A tryptophan lies on a strand of the bleomycin resistance protein, in a site rich in aromatic rings and bordered by loops. This protein is our target, and the binder is a three-helix miniprotein of 89 residues. Every structure and outcome here is computed, and none is measured.

Target: MERAYPILRIDDYEEAKSYYIEFLGFKIDFEWRHAEDFPVYMGVSRGGLALHLSEHLGEPAGRPGAVQLQVENVLDIYEELKSKKSDMTEELIEQAWGSTELKLKDPFENQLTFTSSTPK

Starting binder: NEEEKIIKEAKKIIEAAEETLKEIKEFIEEIEDEFADNPKFNIMKHAFEESEYYARELLRTGNPDYFEYFIKYFQSLLVLWEEMKKEHQ

In silico complex, binder last:
Amino acid sequence: MERAYPILRIDDYEEAKSYYIEFLGFKIDFEWRHAEDFPVYMGVSRGGLALHLSEHLGEPAGRPGAVQLQVENVLDIYEELKSKKSDMTEELIEQAWGSTELKLKDPFENQLTFTSSTPK
Amino acid sequence: NEEEKIIKEAKKIIEAAEETLKEIKEFIEEIEDEFADNPKFNIMKHAFEESEYYARELLRTGNPDYFEYFIKYFQSLLVLWEEMKKEHQ
């Protein structure tokens, strides 16, 4: 089965770990730097979700990324994140076409939309 | 002058690397279907993309920092390429 890995630009390794690993519950599958003072490139996953996170040297990266992340039950995601951050203002949104979404923005302005399909 | 001389030497080195970069690009395209989930492959592909980016930025701007970045990523790319060739076999 072929898989694509969305690549999201990040500006800070520790901040990215705090958000993606500690808050969103992803795991680090690999990380790489050419040298200690060079940007990190890392692969992160949670269940069937997989992303790569990339710091970049030089001028700030272009536009922030956006990804849609399909999960089995976005309510479970919402409850998990709300329990970790009780002042979270993002809400579940039910769409007319039968999906429920949770839209989040990471510290680097990347948009992550968790979705689950309505069961038949 | 001295800045022009440095950029001219950097350009020669980048031009000498172009054939190798083309060969690596062809290798990446050849093995991507098999190795798309392999961490080392994805790191090699990243190092390739950064090498090309910094080479272009040096040529566009003349800023010698981009040549330093190119050299660092290109060195890593060569190591990763050799390692991936062994795994592909």

At the start, binder N42 rests against target H52, and binder L80 grazes target W32. Binder K72 lies against target H34 and F38, its backbone hydrogen bonding to the histidine, while binder Y73 meets target W32 and F38. Is N42->Q + K72->H + Y73->L + L80->Y a help, a hindrance, or neither?

Prediction: A large hindrance. The variant cannot be placed reliably on the target, so the starting binder stays. Disturbed aromatic packing is plausible, but no single change can be blamed.

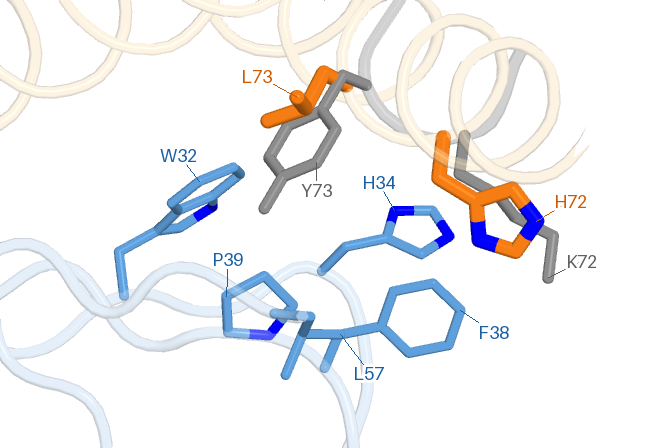
K72->H and Y73->L near target W32, H34 and F38, with old side chains gray, new ones orange and target residues blue. Dashes in these pictures mark polar contacts in a single prediction; the text goes by what most predictions agree on, which may be fewer bonds.

Binder E50 hydrogen bonds to target H56, and binder Y54 lies against target L57 and bonds to its backbone. Binder K72 and Y73 share target F38. Would E50->Q + Y54->L + K72->H + Y73->Q make the design bind any differently?

Prediction: Yes, far more weakly, with no dependable binding position. Both contacting helices are altered together, so the cause cannot be isolated.

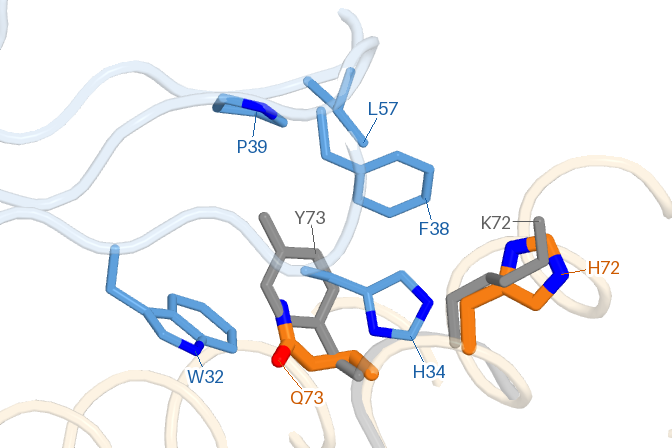
Y73->Q and K72->H laid onto the earlier pose, near target W32, H34 and F38.

How would K72->D alone, replacing the lysine against target H34 and F38, affect the interaction?

Prediction: It would weaken it greatly, leaving the binder's placement uncertain. Aspartate reverses the charge and lacks the long carbon stem with which lysine probably covers these rings.

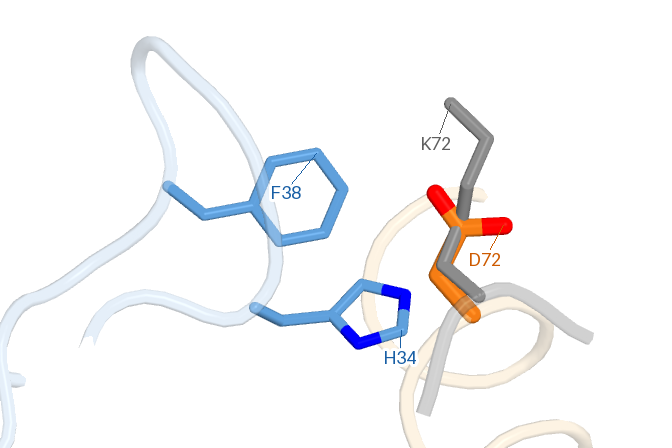
K72->D beside target H34 and F38.

Binder P39, early in the second helix, touches target F30. What does P39->V do to the strength of the complex?

Prediction: Strengthens it greatly, and V39 is carried forward. Valine touches the same phenylalanine, so the contacts alone do not explain the gain. Its branched side chain may fit the ring better, or removing proline may relax the backbone.

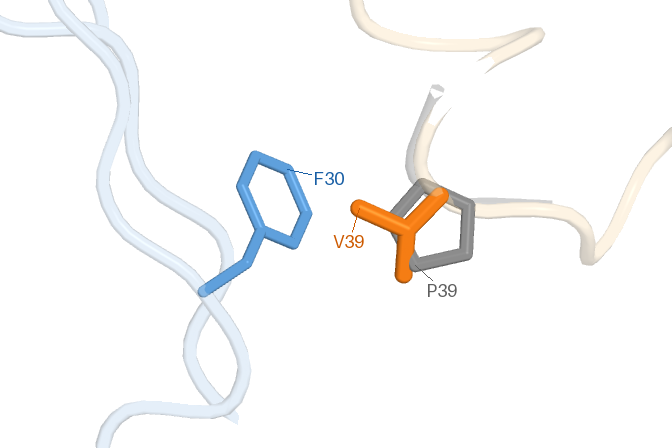
P39->V beside target F30.

In the best design so far, N42 sits against target Y5 and H52, while binder M44, L58 and F74 have no lasting target contact. Is N42->H + M44->L + L58->F + F74->M harmful or helpful?

Prediction: Neither; it is roughly neutral and is not kept. The new histidine keeps the asparagine's partners. Binder H46 loses its hydrogen bonds to target H34 and S54, but fresh packing elsewhere on target W32, F38 and L57 may compensate.

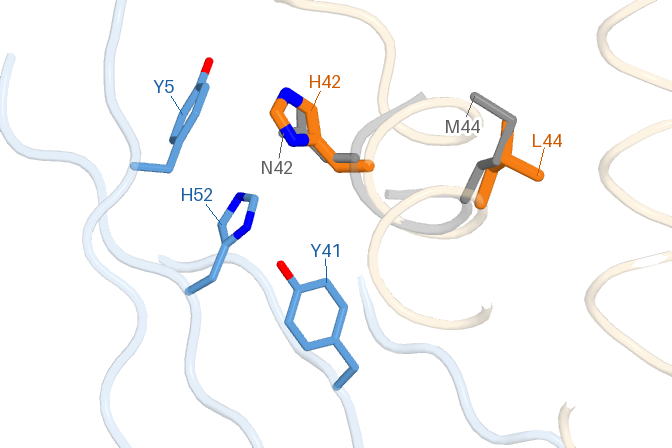
N42->H and M44->L, with target Y5, Y41 and H52.

Binder Y53 rests on target A61, and binder A47 just brushes target H34. Binder I7 and W81 make no regular contact. What is the verdict on I7->V + A47->V + Y53->L + W81->T: help, hindrance, or neither?

Prediction: A major hindrance. Binder V47 reaches target W32, while binder L53 only skims target R9. Losing the binder's bulky tryptophan might unsettle its helical bundle, though this variant cannot show that.

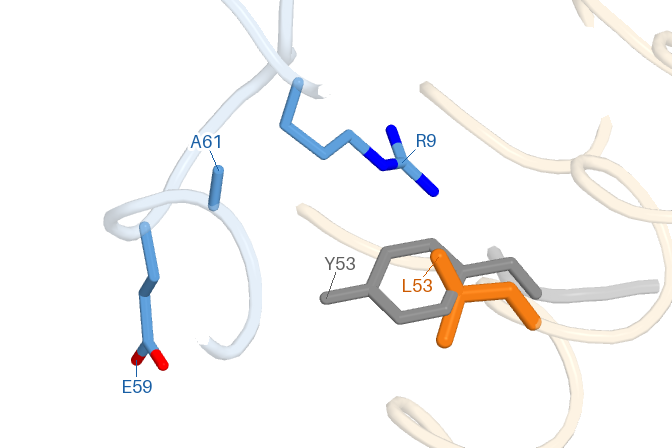
Y53->L near target R9, E59 and A61.

Binder H46, in the second helix, hydrogen bonds to target H34 and S54 and leans on target Y41. Would H46->Q bind any differently from the best design so far?

Prediction: Yes, much more weakly. Glutamine still bonds to target S54 and adds the backbone of target V40 and E55, but the binder shifts. Hydrogen bonding alone seems unable to replace a ring that also packs.

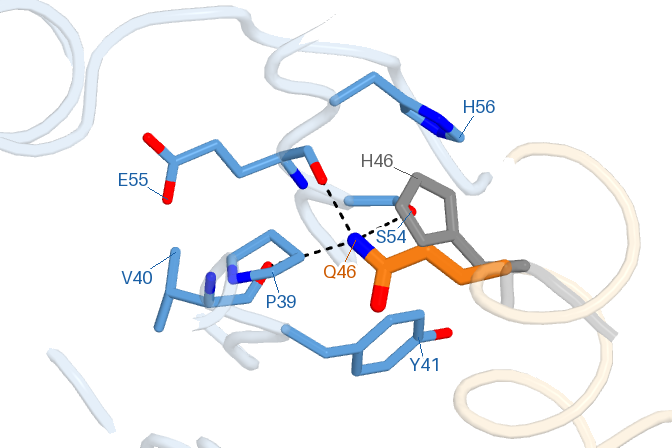
H46->Q, with the old binder laid onto the new pose, near target V40, Y41, S54 and E55.

Binder E50, a helical turn further on, hydrogen bonds to target H56. How would E50->M alter the interaction?

Prediction: It would weaken it sharply. Methionine hardly reaches that histidine. In this setting, it appears to give up a polar contact for very little packing.

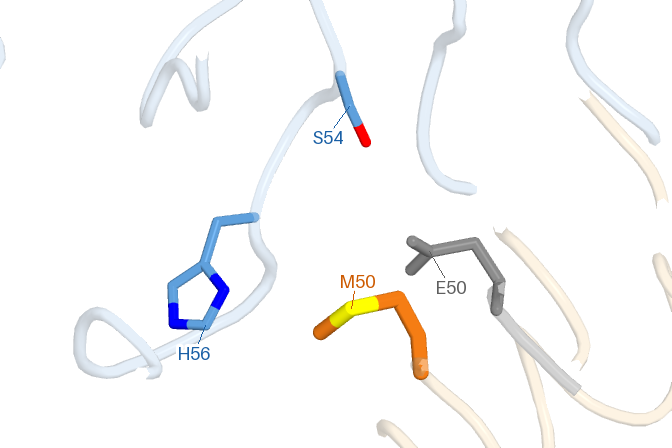
E50->M near target S54 and H56.

Binder I43 nestles among target F30, W32 and Y41. What does I43->F do to the complex?

Prediction: Weakens it severely, and no convincing arrangement emerges. The space among these rings probably suits a compact, branched side chain and has no room for another ring.

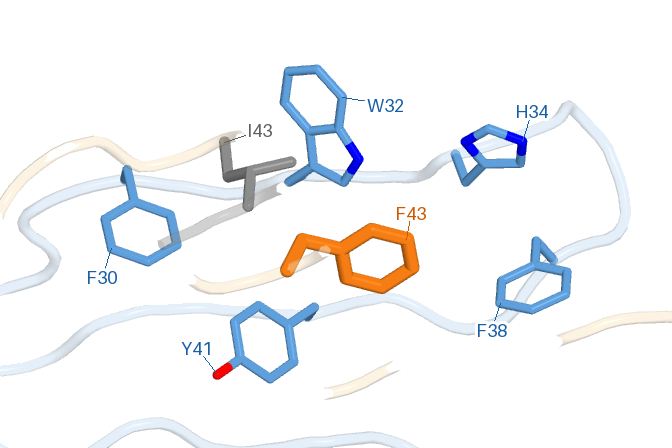
I43->F among target F30, W32 and Y41.

Is N42->W, replacing the asparagine against target Y5 and H52, harmful or helpful?

Prediction: Very harmful. Tryptophan keeps both partners, while binder H46 loses its bonds to target H34 and S54. The neutral variant containing N42->H loses those too, so the contacts leave the difference unexplained. Tryptophan may simply be too bulky.

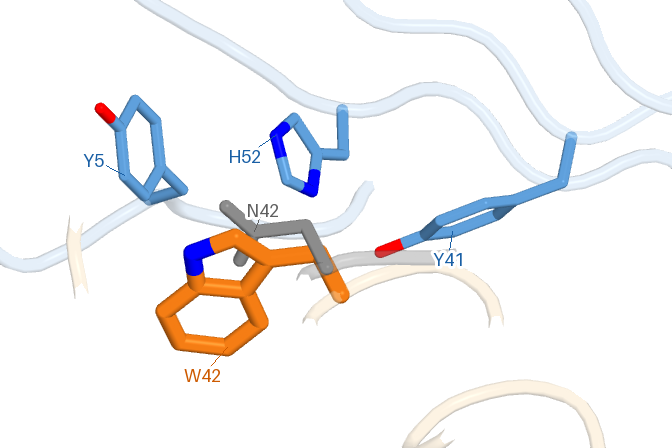
N42->W near target Y5, Y41 and H52.

E50->D shortens the acidic side chain that bonds to target H56. Is that a help, a hindrance, or neither?

Prediction: A large hindrance. Aspartate forms a salt bridge with target R9, but the binder moves, separating its N42 from target H52 and breaking the bond from its D37 to target Y5. The shorter reach may cost it the fit elsewhere.

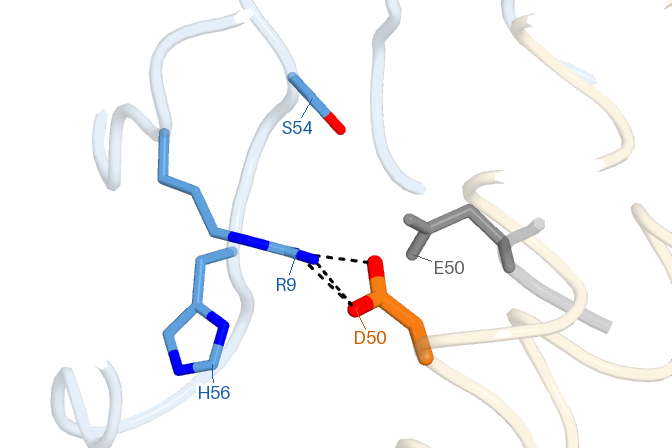
E50->D near target R9, S54 and H56.

The best design so far still carries only P39->V, and its Y53 rests on target A61. Would Y53->L on its own leave it binding any differently?

Prediction: Yes, more strongly, and L53 is kept. Leucine settles on target P60, as do binder Y54 and E57, while binder E50 trades target H56 for a salt bridge with target R9. The smaller side chain may let the helix approach this loop. The earlier loss with Y53->L therefore seems to depend on the accompanying changes.

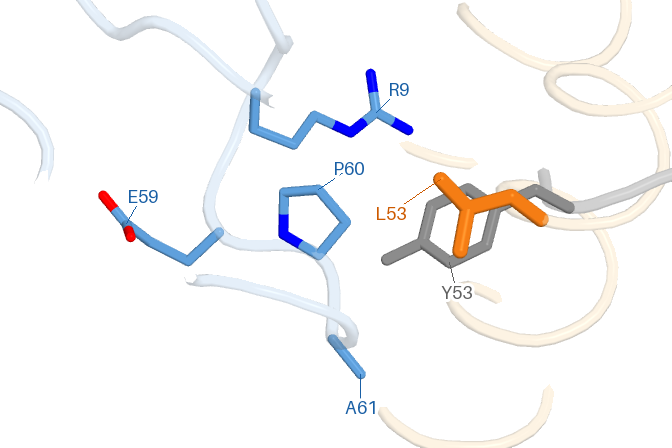
Y53->L near target R9, P60 and A61.

Binder L53, Y54 and E57 now gather around target P60, with the tyrosine also bonding to the backbone of target L57. Binder Y66 touches target G58 and bonds to the backbone of target E59. How would L53->V + Y54->F + E57->D + Y66->R affect the interaction?

Prediction: It would weaken it drastically, leaving no trustworthy placement. Shorter side chains and missing tyrosine hydroxyls may together loosen the hold on the loop.

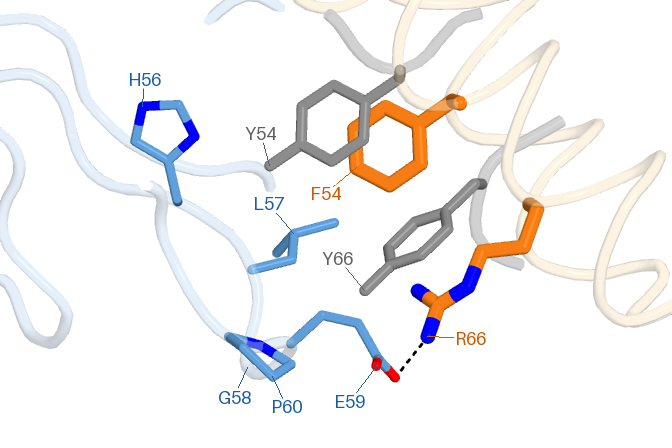
Y66->R and Y54->F along the target loop from H56 to P60.

Binder N42 now touches target H52, and binder E50 pairs with target R9. Binder K11 and N38 have no persistent target contact. What does K11->E + N38->M + N42->H + E50->M do to the strength of the complex?

Prediction: Strengthens it, and all four changes are carried forward. Binder H42 meets target Y5 and H52, binder M50 lies against target H56, and binder E57 gains packing and a hydrogen bond to the backbone of target A61. Binder E11 and M38 still lack steady contact. E50->M fares badly alone in the earlier design, so its effect seems to depend on context, perhaps on binder L53 or H42. No one change can take the credit.

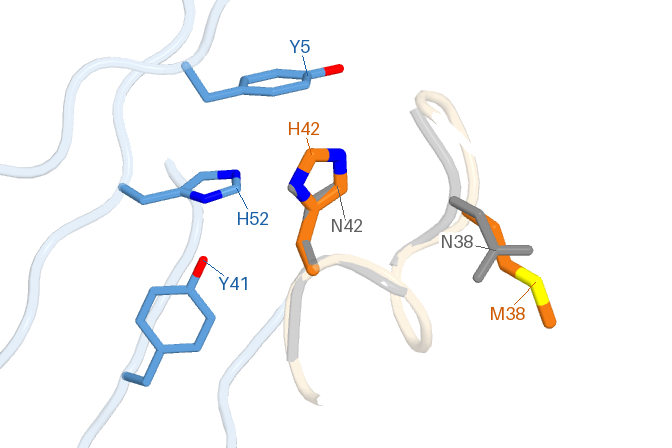
N42->H and N38->M, with target Y5, Y41 and H52.

Binder K72, in the third helix, still lies against target F38. Is K72->I harmful or helpful?

Prediction: Very harmful, although isoleucine touches target F38, P39 and L57. The contacts do not account for this. Given the aspartate result, lysine's length, flexibility or positive charge may matter.

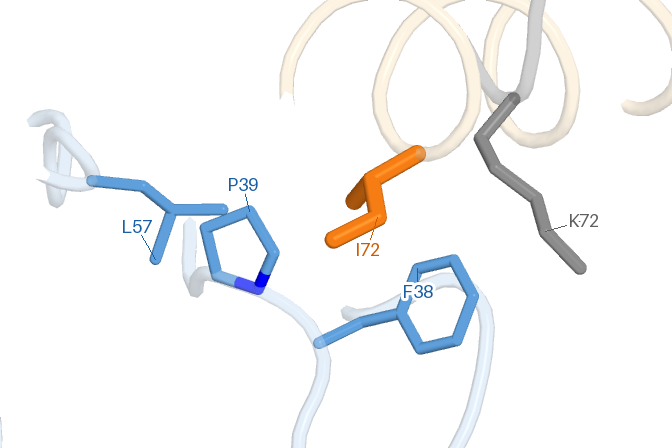
K72->I near target F38, P39 and L57.

L53->G removes the side chain resting on target P60. Is it a help, a hindrance, or neither?

Prediction: A serious hindrance. Glycine makes no lasting contact, binder E57 lets go of target A61, and binder Y54 loses its packing against target L57. Glycine probably leaves a gap and may also destabilize the helix.

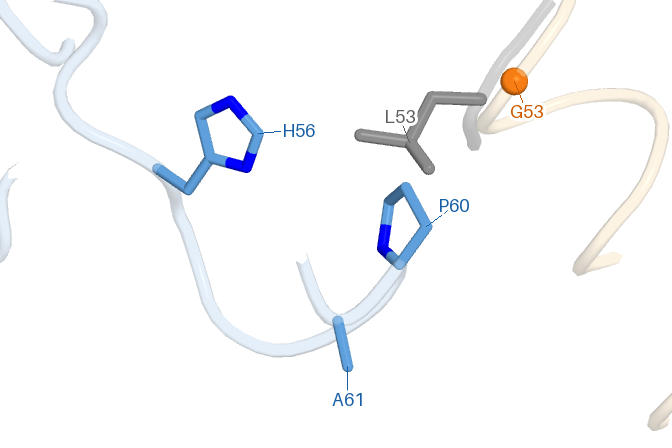
L53->G near target H56, P60 and A61.

Binder Y73 now sits against target H34 and F38. Would Y73->M bind any differently from the best design so far?

Prediction: Yes, far more weakly, and the variant finds no reliable position. A flexible methionine is probably a poor substitute for a flat ring against these aromatic residues.

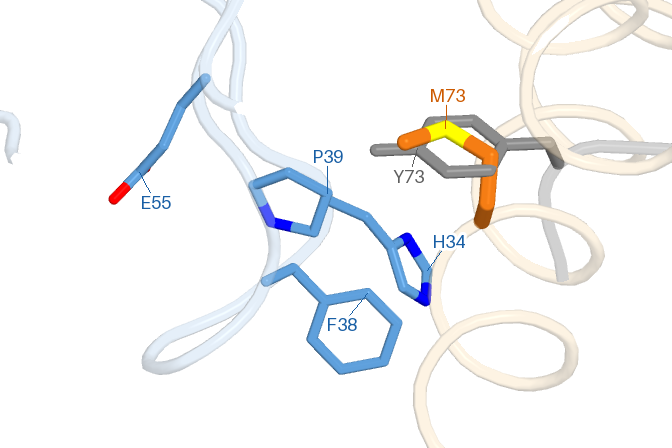
Y73->M near target H34 and F38.

The best design overall carries K11->E + N38->M + P39->V + N42->H + E50->M + Y53->L. It is predicted to bind far better than the start, with a confidently modelled interface.

Final binder: NEEEKIIKEAEKIIEAAEETLKEIKEFIEEIEDEFADMVKFHIMKHAFEMSELYARELLRTGNPDYFEYFIKYFQSLLVLWEEMKKEHQ

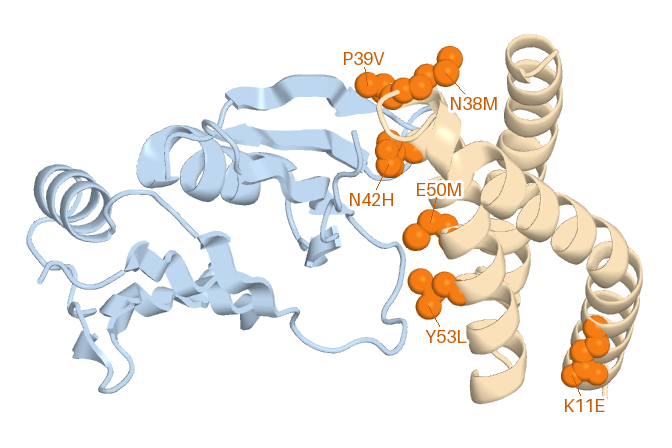
The final complex, with the target pale blue, the binder pale orange and side chains that differ from the start as orange spheres.

The predictions favor a second helix that fits closely against the target's aromatic strands. That means valine at binder position 39 for target F30, isoleucine at 43 for target W32 and Y41, and histidine at 46 to pack on target Y41 while bonding to target H34 and S54. Binder position 42 accepts asparagine or histidine beside target H52.

Along the target's loop, they favor leucine at binder position 53 against target P60, with binder Y54, E57 and Y66 hydrogen bonding to the loop's backbone. Binder position 50 takes glutamate or, in the final context, methionine. On the third helix, they favor keeping the long binder K72 and aromatic Y73 against target F38.

They argue against large rings at binder positions 42 and 43, glutamine at 46, aspartate at 50, glycine at 53, aspartate or isoleucine at 72, and loss of the ring at 73. Extra contacts do not guarantee stronger predicted binding, and a change that fares badly in one setting can belong to an improvement in another.